The target is a bacterial GNAT family N-acetyltransferase.

Target sequence: METKIIRIRQLELSDTSQLAALANNKNIWDNLRDYFPHPYTQNDAKFFIELSGKQKPTHNFAVEFNGELCGVVGLVAQKDVYKKTAEIGYWIGEGFWGKGIASEAVRLLTAYGFSVLGFVRIFSGVFEYNIASMKVLEKSGFKKEAIFKDAIYKNGKIYNEHRYYLLNREHAV

Starting minibinder sequence: MKFESEEEMDKFFEENYDKIKEFLKEQGSGESDDEISDILDLFIKYYRKGISLSTALYYFLFF

The two are predicted to dock like this:
């Protein structure tokens, strides 16, 4: 009988090789900002892990499925008048797709973002061709609020960006 | 920005450390002086190991 245990935890340097192996995948990179490394090296993983450990409290977490590292979920605090807002981002290794991992990781991190970090609003931008991520956000309780027209330049092409949000005052439902 | 040698890179960061630190402090969310120094030292460490400048600065600025 298989159990499905999805957890988020602090990143550790022992994650380096698995993190780099999972992240070094163009099918993941195609759905992320160009600043996400591609190819993704072990030094990229070490830097990210060590940087995450310097943030207090940490906003970036390893995702585990049945004890196995399978991805990352994180929050980016916004600045100035937006300081009570965070952006949520995530990626899951391709071999772990289609298992409900991303939506559960997003739910866990949004609960942490609201209850521990004190944000009132969490948002995500999704490239228009990334239908799977839109479903993940919707399953996690996010609602679409906008389509930013021609906002994305990726792989030499222009795309729309779909914007999703979740509010702390609505999250308890 | 590209350095032609490790010596040139070392000299650049030695000479500009405080200015880079002040810039990063202005971009941050109220981090202490020691916290900014720790992050800058980490950035320099991994930049020497070949992470791209734009990738490192993006992570640093948006963490």
């Amino acid at each position: 009988m298989e159990t499905k245990i999805i957890r988020i935890r602090q990143l550790e340097l022992s994650d380096t090789s698995q993190l780099a192996a999972l992240a070094n995948n163009k099918n993941i990179w195609d759905n992320l900002r160009d600043y996400f490394p591609h190819p993704y090296t072990q030094n990229d993983a070490k830097f990210f892990i060590e940087l995450s450990g310097k943030q207090k409290p940490t906003h970036n977490f390893a995702v585990e499925f049945n004890g196995e590292l399978c991805g990352v979920v994180g929050l980016v605090a916004q600045k100035d008048v937006y300081k009570k807002t965070a952006e949520i981002g995530y990626w899951i290794g391709e071999g772990f797709w289609g298992k409900g991992i991303a939506s559960e990781a997003v739910r866990l991190l949004t609960a942490y973002g609201f209850s521990v970090l004190g944000f009132v609003r969490i948002f995500s931008g999704v490239f228009e061709y990334n239908i799977a991520s839109m479903k993940v956000l919707e399953k996690s309780g996010f609602k679409k609020e906008a389509i930013f027209k021609d906002a994305i330049y990726k792989n030499g092409k222009i795309y729309n960006e779909h914007r999703y949000y979740l509010l702390n005052r609505e999250h308890a439902v | 920005m590209k350095f032609e040698s490790e010596e040139e890179m070392d000299k650049f960061f030695e000479e500009n450390y405080d200015k880079i630190k002040e810039f990063l402090k202005e971009q941050g969310s109220g981090e202490s002086d020691d916290e900014i120094s720790d992050i800058l030292d980490l950035f320099i460490k991994y930049y020497r190991k070949g992470i791209s400048l734009s990738t490192a600065l993006y992570y640093f600025l948006f963490f």

Every structure and binding outcome here comes from prediction, not measurement.

## Design 1

All told, the F43E/Y46A variant is predicted to bind far more weakly than the starting binder, which remains the reference. In the binder's second helix, Tyr46 lies against target Asn43, Lys46 and Phe47 and hydrogen-bonds to Glu50, while binder Phe43 grazes target Phe47. The variant cannot be placed reliably, plausibly because it removes a well-packed ring and puts a charge beside a nonpolar surface.

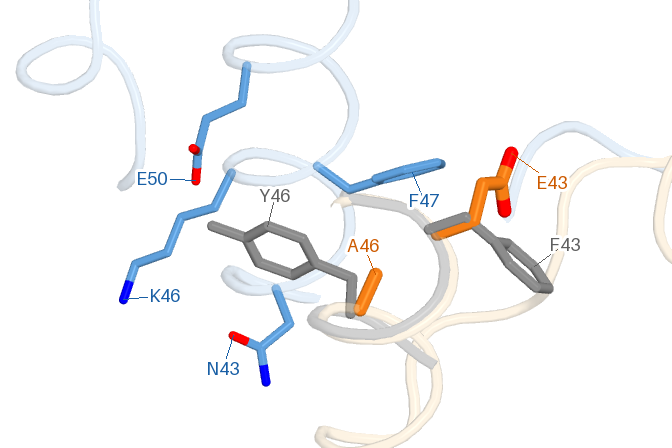
F43E/Y46A overlaid on the reference pose, with old side chains gray, new ones orange, and target Asn43, Lys46, Phe47 and Glu50 blue. The close-ups each come from a single predicted structure, whose polar contacts are dashed; the description keeps to bonds found in a majority of the models.

## Design 2

For F43H/K49R, the direction of predicted binding is downward. Histidine makes the ring near target Phe47 more polar, and arginine replaces a lysine that contacts target Asn43 and forms a backbone hydrogen bond with it. No dependable pose shows which change matters, and the reference stands.

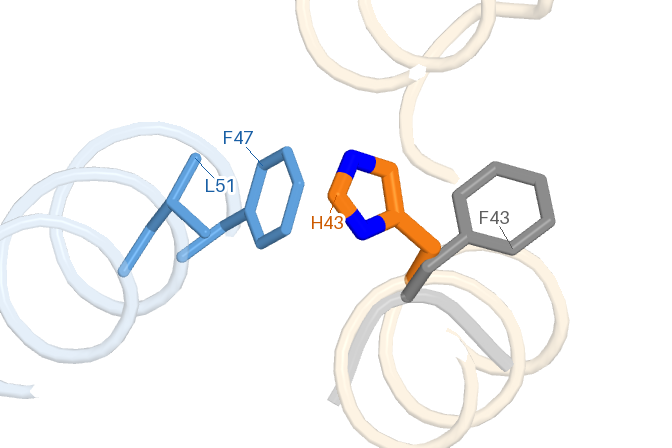
F43H beside target Phe47 and Leu51.

## Design 3

If we introduce S29G/K45I/Y46F/A56V, we see much looser predicted binding and no settled pose. The mutations remove the charge and hydroxyl with which binder Lys45 and Tyr46 engage target Glu50, a likely cost. Binder Ser29 also gives up the hydroxyl that bonds to target Lys79, and valine adds a branched side chain beside target Phe47. None is kept.

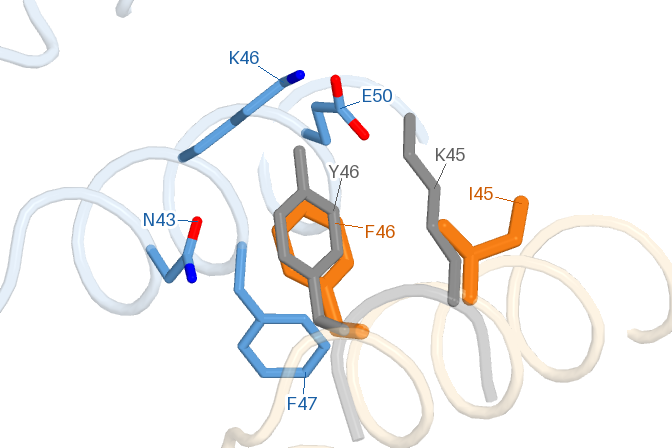
K45I/Y46F with target Asn43, Lys46, Phe47 and Glu50.

## Design 4

Consider D38S/L42I/Y46I/F62Y. Computed affinity is greatly lowered, and the set is dropped. In the reference, binder Leu42 nestles among target Phe47, Glu50, Leu51 and Lys54, while binder Asp38 and Phe62 meet target Lys54 and Val76, respectively. The new pose is uncertain, but beta-branched isoleucines may fit poorly where leucine and tyrosine sat.

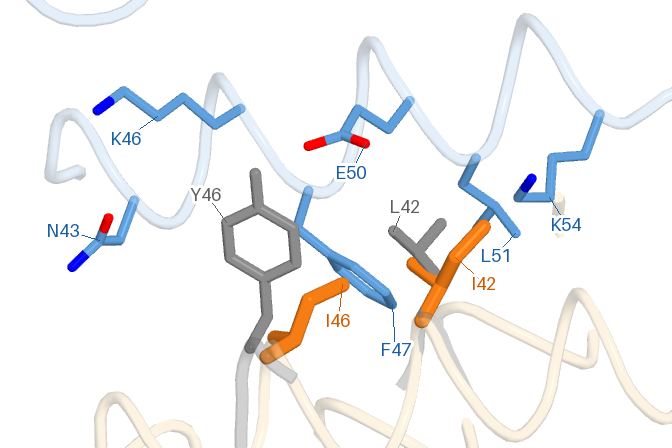
L42I/Y46I overlaid on the reference pose near target Phe47, Glu50, Leu51 and Lys54.

## Design 5

Relative to the reference, L42Q/L61W/F62I makes the modelled interaction far weaker, leaving no reliable pose, and is discarded. Glutamine brings a polar amide to target Phe47 and Leu51, which probably prefer hydrocarbon. Tryptophan adds bulk where binder Leu61 only brushed target Lys79, and isoleucine replaces the ring on target Val76.

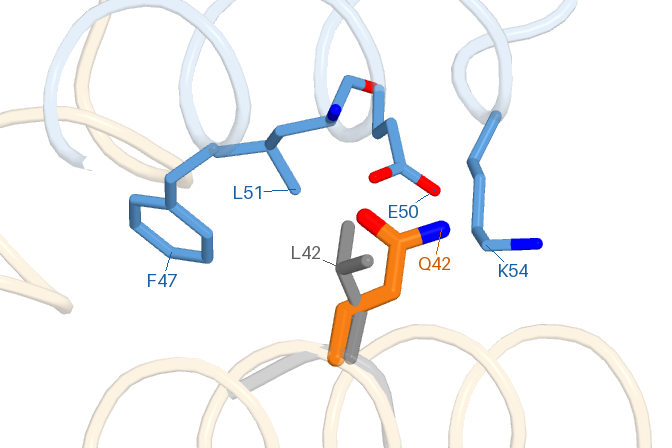
L42Q overlaid on the reference pose among target Phe47, Glu50, Leu51 and Lys54.

## Design 6

Overall, the I39E/A56S variant is expected to bind much more weakly and is set aside. Binder Ile39 rests on target Leu51, and binder Ala56 on target Phe47. No trustworthy pose emerges, perhaps because polar replacements must shed water to occupy these nonpolar contacts.

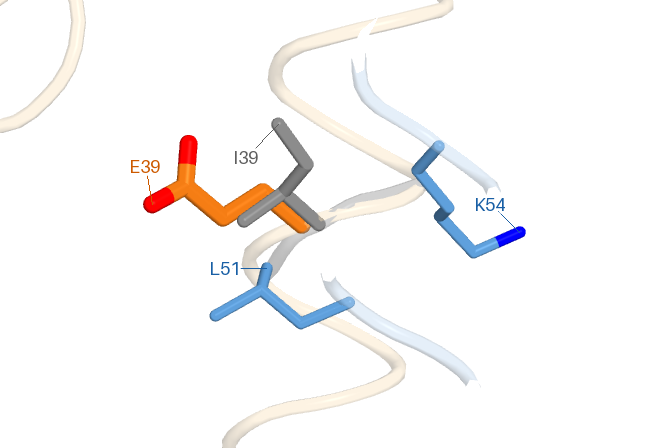
I39E overlaid on the reference pose beside target Leu51 and Lys54.

## Design 7

With Y46R/Y59W/F62L, predicted binding moves sharply downward, so the reference holds. Binder Tyr59 normally sits against target Phe47, Phe48 and Leu51, where tryptophan may be too large. The binder also loses the rings of Tyr46 and Phe62, which cover target Phe47 and Val76. The variant's own contacts are unresolved.

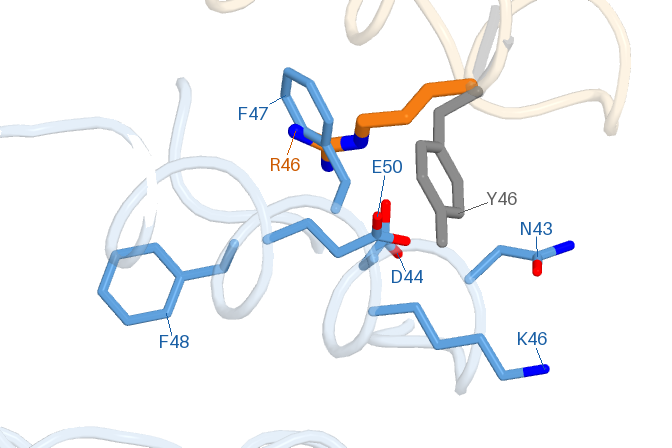
Y46R overlaid on the reference pose near target Asn43, Lys46, Phe47 and Glu50.

## Design 8

Introducing Q27H/E31Y gives tighter predicted binding, and this design becomes the reference. Binder Glu31, in a loop, had no stable contact, whereas tyrosine reaches target Leu51 and Gln55. Binder Tyr59 also gains a hydrogen bond to target Tyr40. These additions may outweigh the backbone hydrogen bond to target Lys79 lost at binder position 27.

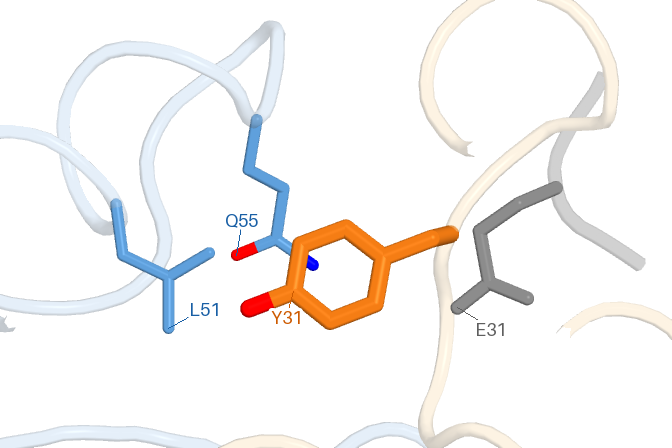
E31Y with target Leu51 and Gln55, the previous binder overlaid on the new pose.

## Design 9

Consider H27E/I51V/F62G. Predicted affinity is raised, and all three mutations carry forward. Binder Glu27 restores the backbone hydrogen bond to target Lys79, whose charge it may also complement. Valine preserves isoleucine's contacts with target Asn43 and Phe47. Glycine surrenders the packing of binder Phe62, by now on target Arg33 and Tyr35, and other contacts also disappear, so the gain is only partly explained.

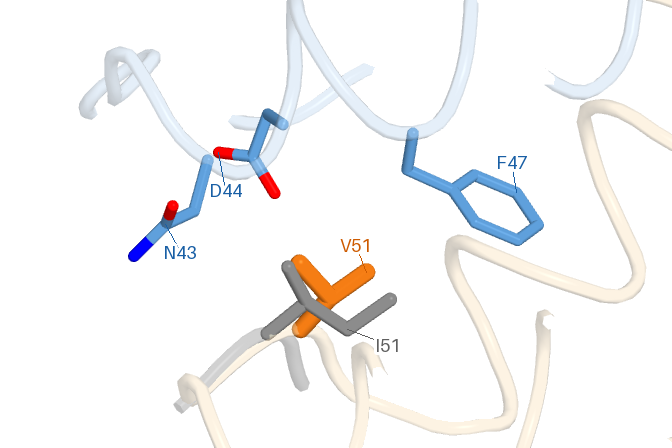
I51V beside target Asn43, Asp44 and Phe47.

## Design 10

Against the new reference, E27D/E35N/A56L/Y58R makes the predicted interaction much weaker and is not retained. Binder Tyr58 lay across target Arg33, Tyr35 and Phe36. Arginine keeps the Tyr35 contact but sits near the like charge of Arg33, suggesting repulsion. Binder Asp27 loses the bond to target Lys79, although binder Asn35 bonds to the backbone of target Lys54 and the new leucine still meets target Phe47.

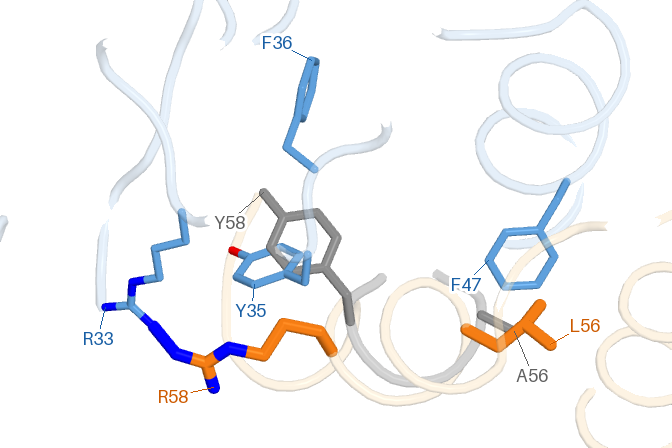
A56L/Y58R with target Arg33, Tyr35, Phe36 and Phe47.

## Design 11

If we introduce S29D/F43W/Y58F, modelled binding is far looser, and the reference is unchanged. Both new rings keep their predecessors' partners: target Phe47 for tryptophan, and target Arg33, Tyr35 and Phe36 for phenylalanine. Binder position 29 loses a backbone hydrogen bond to target Gln55, and binder Tyr59 leaves target Pro37. These modest shifts do not explain so large a drop.

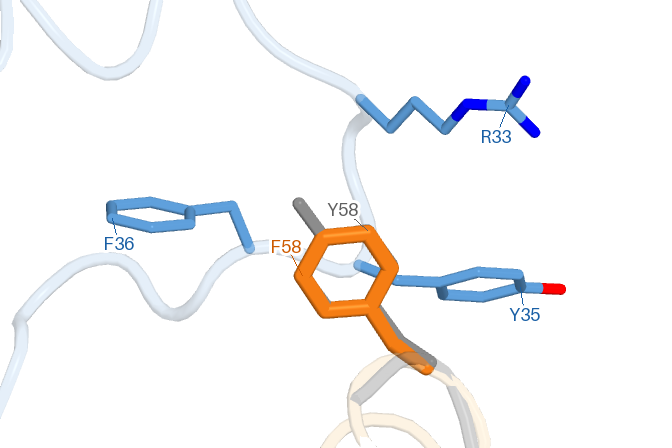
Y58F against target Arg33, Tyr35 and Phe36.

## Design 12

For G28S/K45I/F60H/L61I, computed binding falls steeply, with no credible pose, and the set is dropped. Removing binder Lys45 eliminates the salt bridge to target Glu50, while histidine offers target Leu51 a more polar partner than binder Phe60 did. Either could contribute. Binder Gly28 and Leu61 made only glancing contacts.

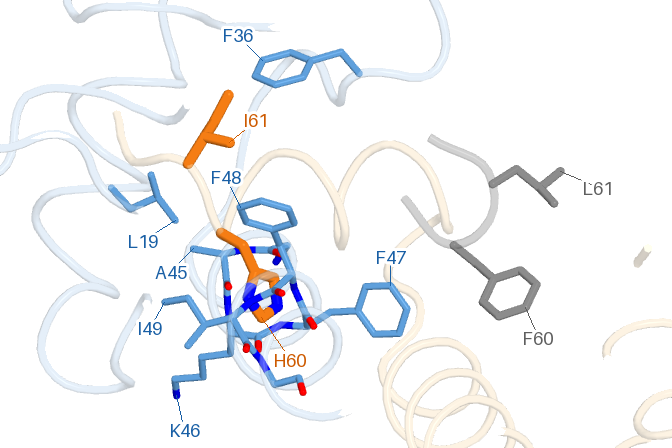
F60H/L61I overlaid on the reference pose, with target residues including Phe36, Phe47 and Phe48.

## Design 13

All told, the S29E/A56M variant is predicted to bind more strongly and becomes the reference. Methionine keeps alanine's contact with target Phe47, and its flexible chain may adapt well to the ring. Binder Glu29 forgoes the backbone bond to target Gln55, but binder Tyr31 and Glu35 now pack against target Lys56, with Tyr31 also bonding to its backbone. The benefit may therefore be partly indirect.

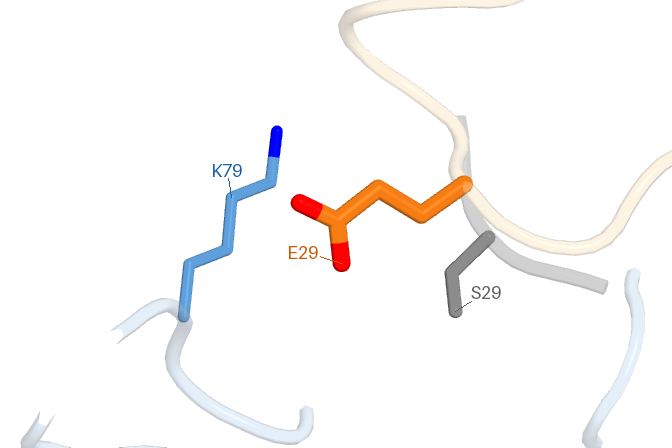
S29E near target Lys79, the previous binder overlaid on the new pose.

## Design 14

Consider E35N/Y46F/V51F/Y58F. Expected affinity is greatly lowered, and nothing carries forward. Asparagine cannot keep the salt bridge to target Lys56, nor binder Phe46 the hydrogen bond to target Glu50. Binder Phe51 may crowd target Asn43, and binder position 58 loses its hydroxyl. Without a reliable pose, these explanations remain tentative.

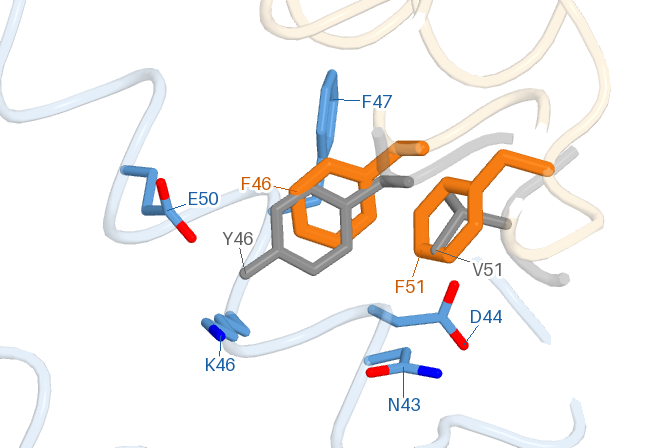
Y46F/V51F with target Asn43, Lys46, Phe47 and Glu50.

## Design 15

Relative to the reference, Y58D/F60P/F63M makes the computed interaction far weaker and is discarded. Binder Phe63 touched target Gly74, Val76 and Glu87 through Gly89, whereas methionine finds no lasting partner. Binder Asp58 retains only target Tyr35. Proline still meets target Leu51 but may distort the third helix, consistent with binder positions 59 and 60 losing their backbone bonds to target Gln55.

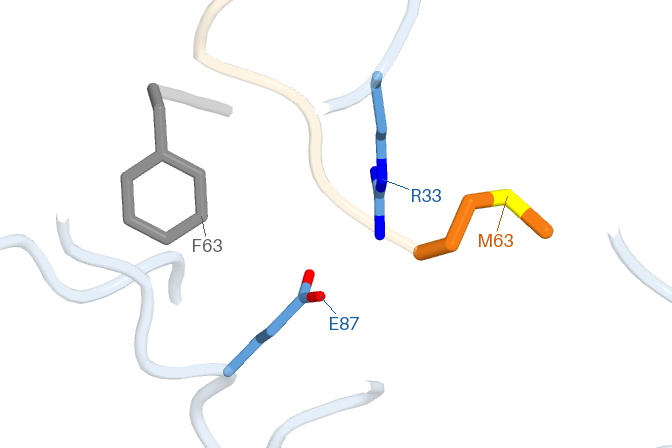
F63M with target Arg33 and Glu87, the previous binder overlaid on the new pose.

## Design 16

Taken together, K19S/D34E/Y47A/Y58Q strengthens predicted binding and gives the new reference. Binder positions 19, 34 and 47 have no persistent target contact before or after. Glutamine keeps target Tyr35 but releases Arg33 and Phe36, while binder Tyr59 shifts from target Pro37 and Tyr40 to Tyr35. A ring at binder position 58 thus appears dispensable, though the contacts do not account for the improvement.

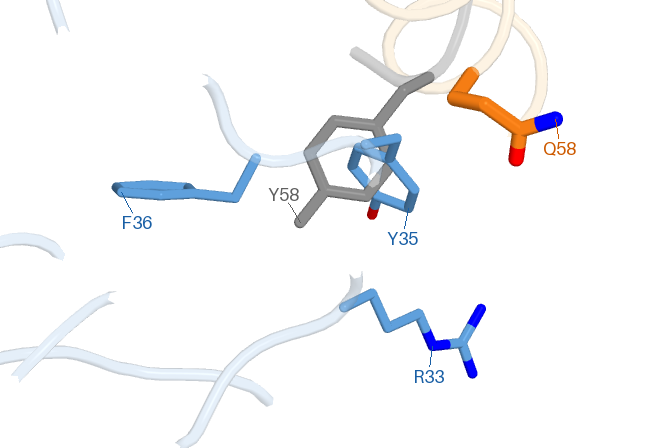
Y58Q beside target Arg33, Tyr35 and Phe36.

## Design 17

For Y59F/F60M, predicted binding moves downward, and the reference stays. Binder Phe59 keeps target Phe47 and Phe48 but trades Tyr35 for Pro37 and Tyr40. Methionine engages target Leu51 more fully than the ring it replaces, while binder Val51 loses target Phe47. These mixed changes reveal no clear cause.

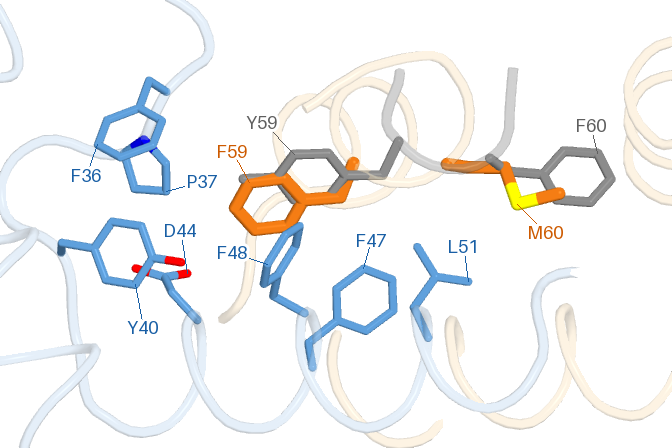
Y59F/F60M among target Pro37, Tyr40, Phe47, Phe48 and Leu51.

## Best design and interface preferences

Design 16 is the best overall, with far stronger predicted binding than the start. It carries K19S/Q27E/S29E/E31Y/D34E/Y47A/I51V/A56M/Y58Q/F62G.

Final sequence: MKFESEEEMDKFFEENYDSIKEFLKEEGEGYSDEEISDILDLFIKYARKGVSLSTMLQYFLGF

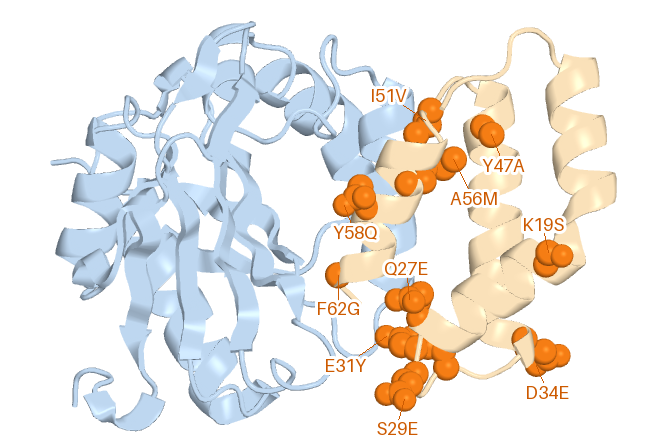
The final complex, with the target pale blue, the binder pale orange and side chains that differ from the start as orange spheres.

The predictions favor nonpolar coverage of target Phe47, Phe48 and Leu51, supplied by aliphatic binder Ile39, Leu42, Val51 and Met56 and aromatic Phe43, Tyr46, Tyr59 and Phe63. Around this core they favor matched polar partners: binder Lys45 and the Tyr46 hydroxyl for target Glu50, binder Tyr31 and acidic Glu35 for target Lys56, and hydrogen bonds from binder Glu27, Lys49 and Thr55 to target Lys79, Asn43 and Tyr35, respectively. Binder positions 58 and 62 can do without rings.

The predictions disfavor polar residues at binder positions 39, 42, 43 and 56, replacement of Lys45, Tyr46 or Tyr59, proline in the third helix, and positive charge near target Arg33. Because every design combines mutations, each single-position preference remains an inference.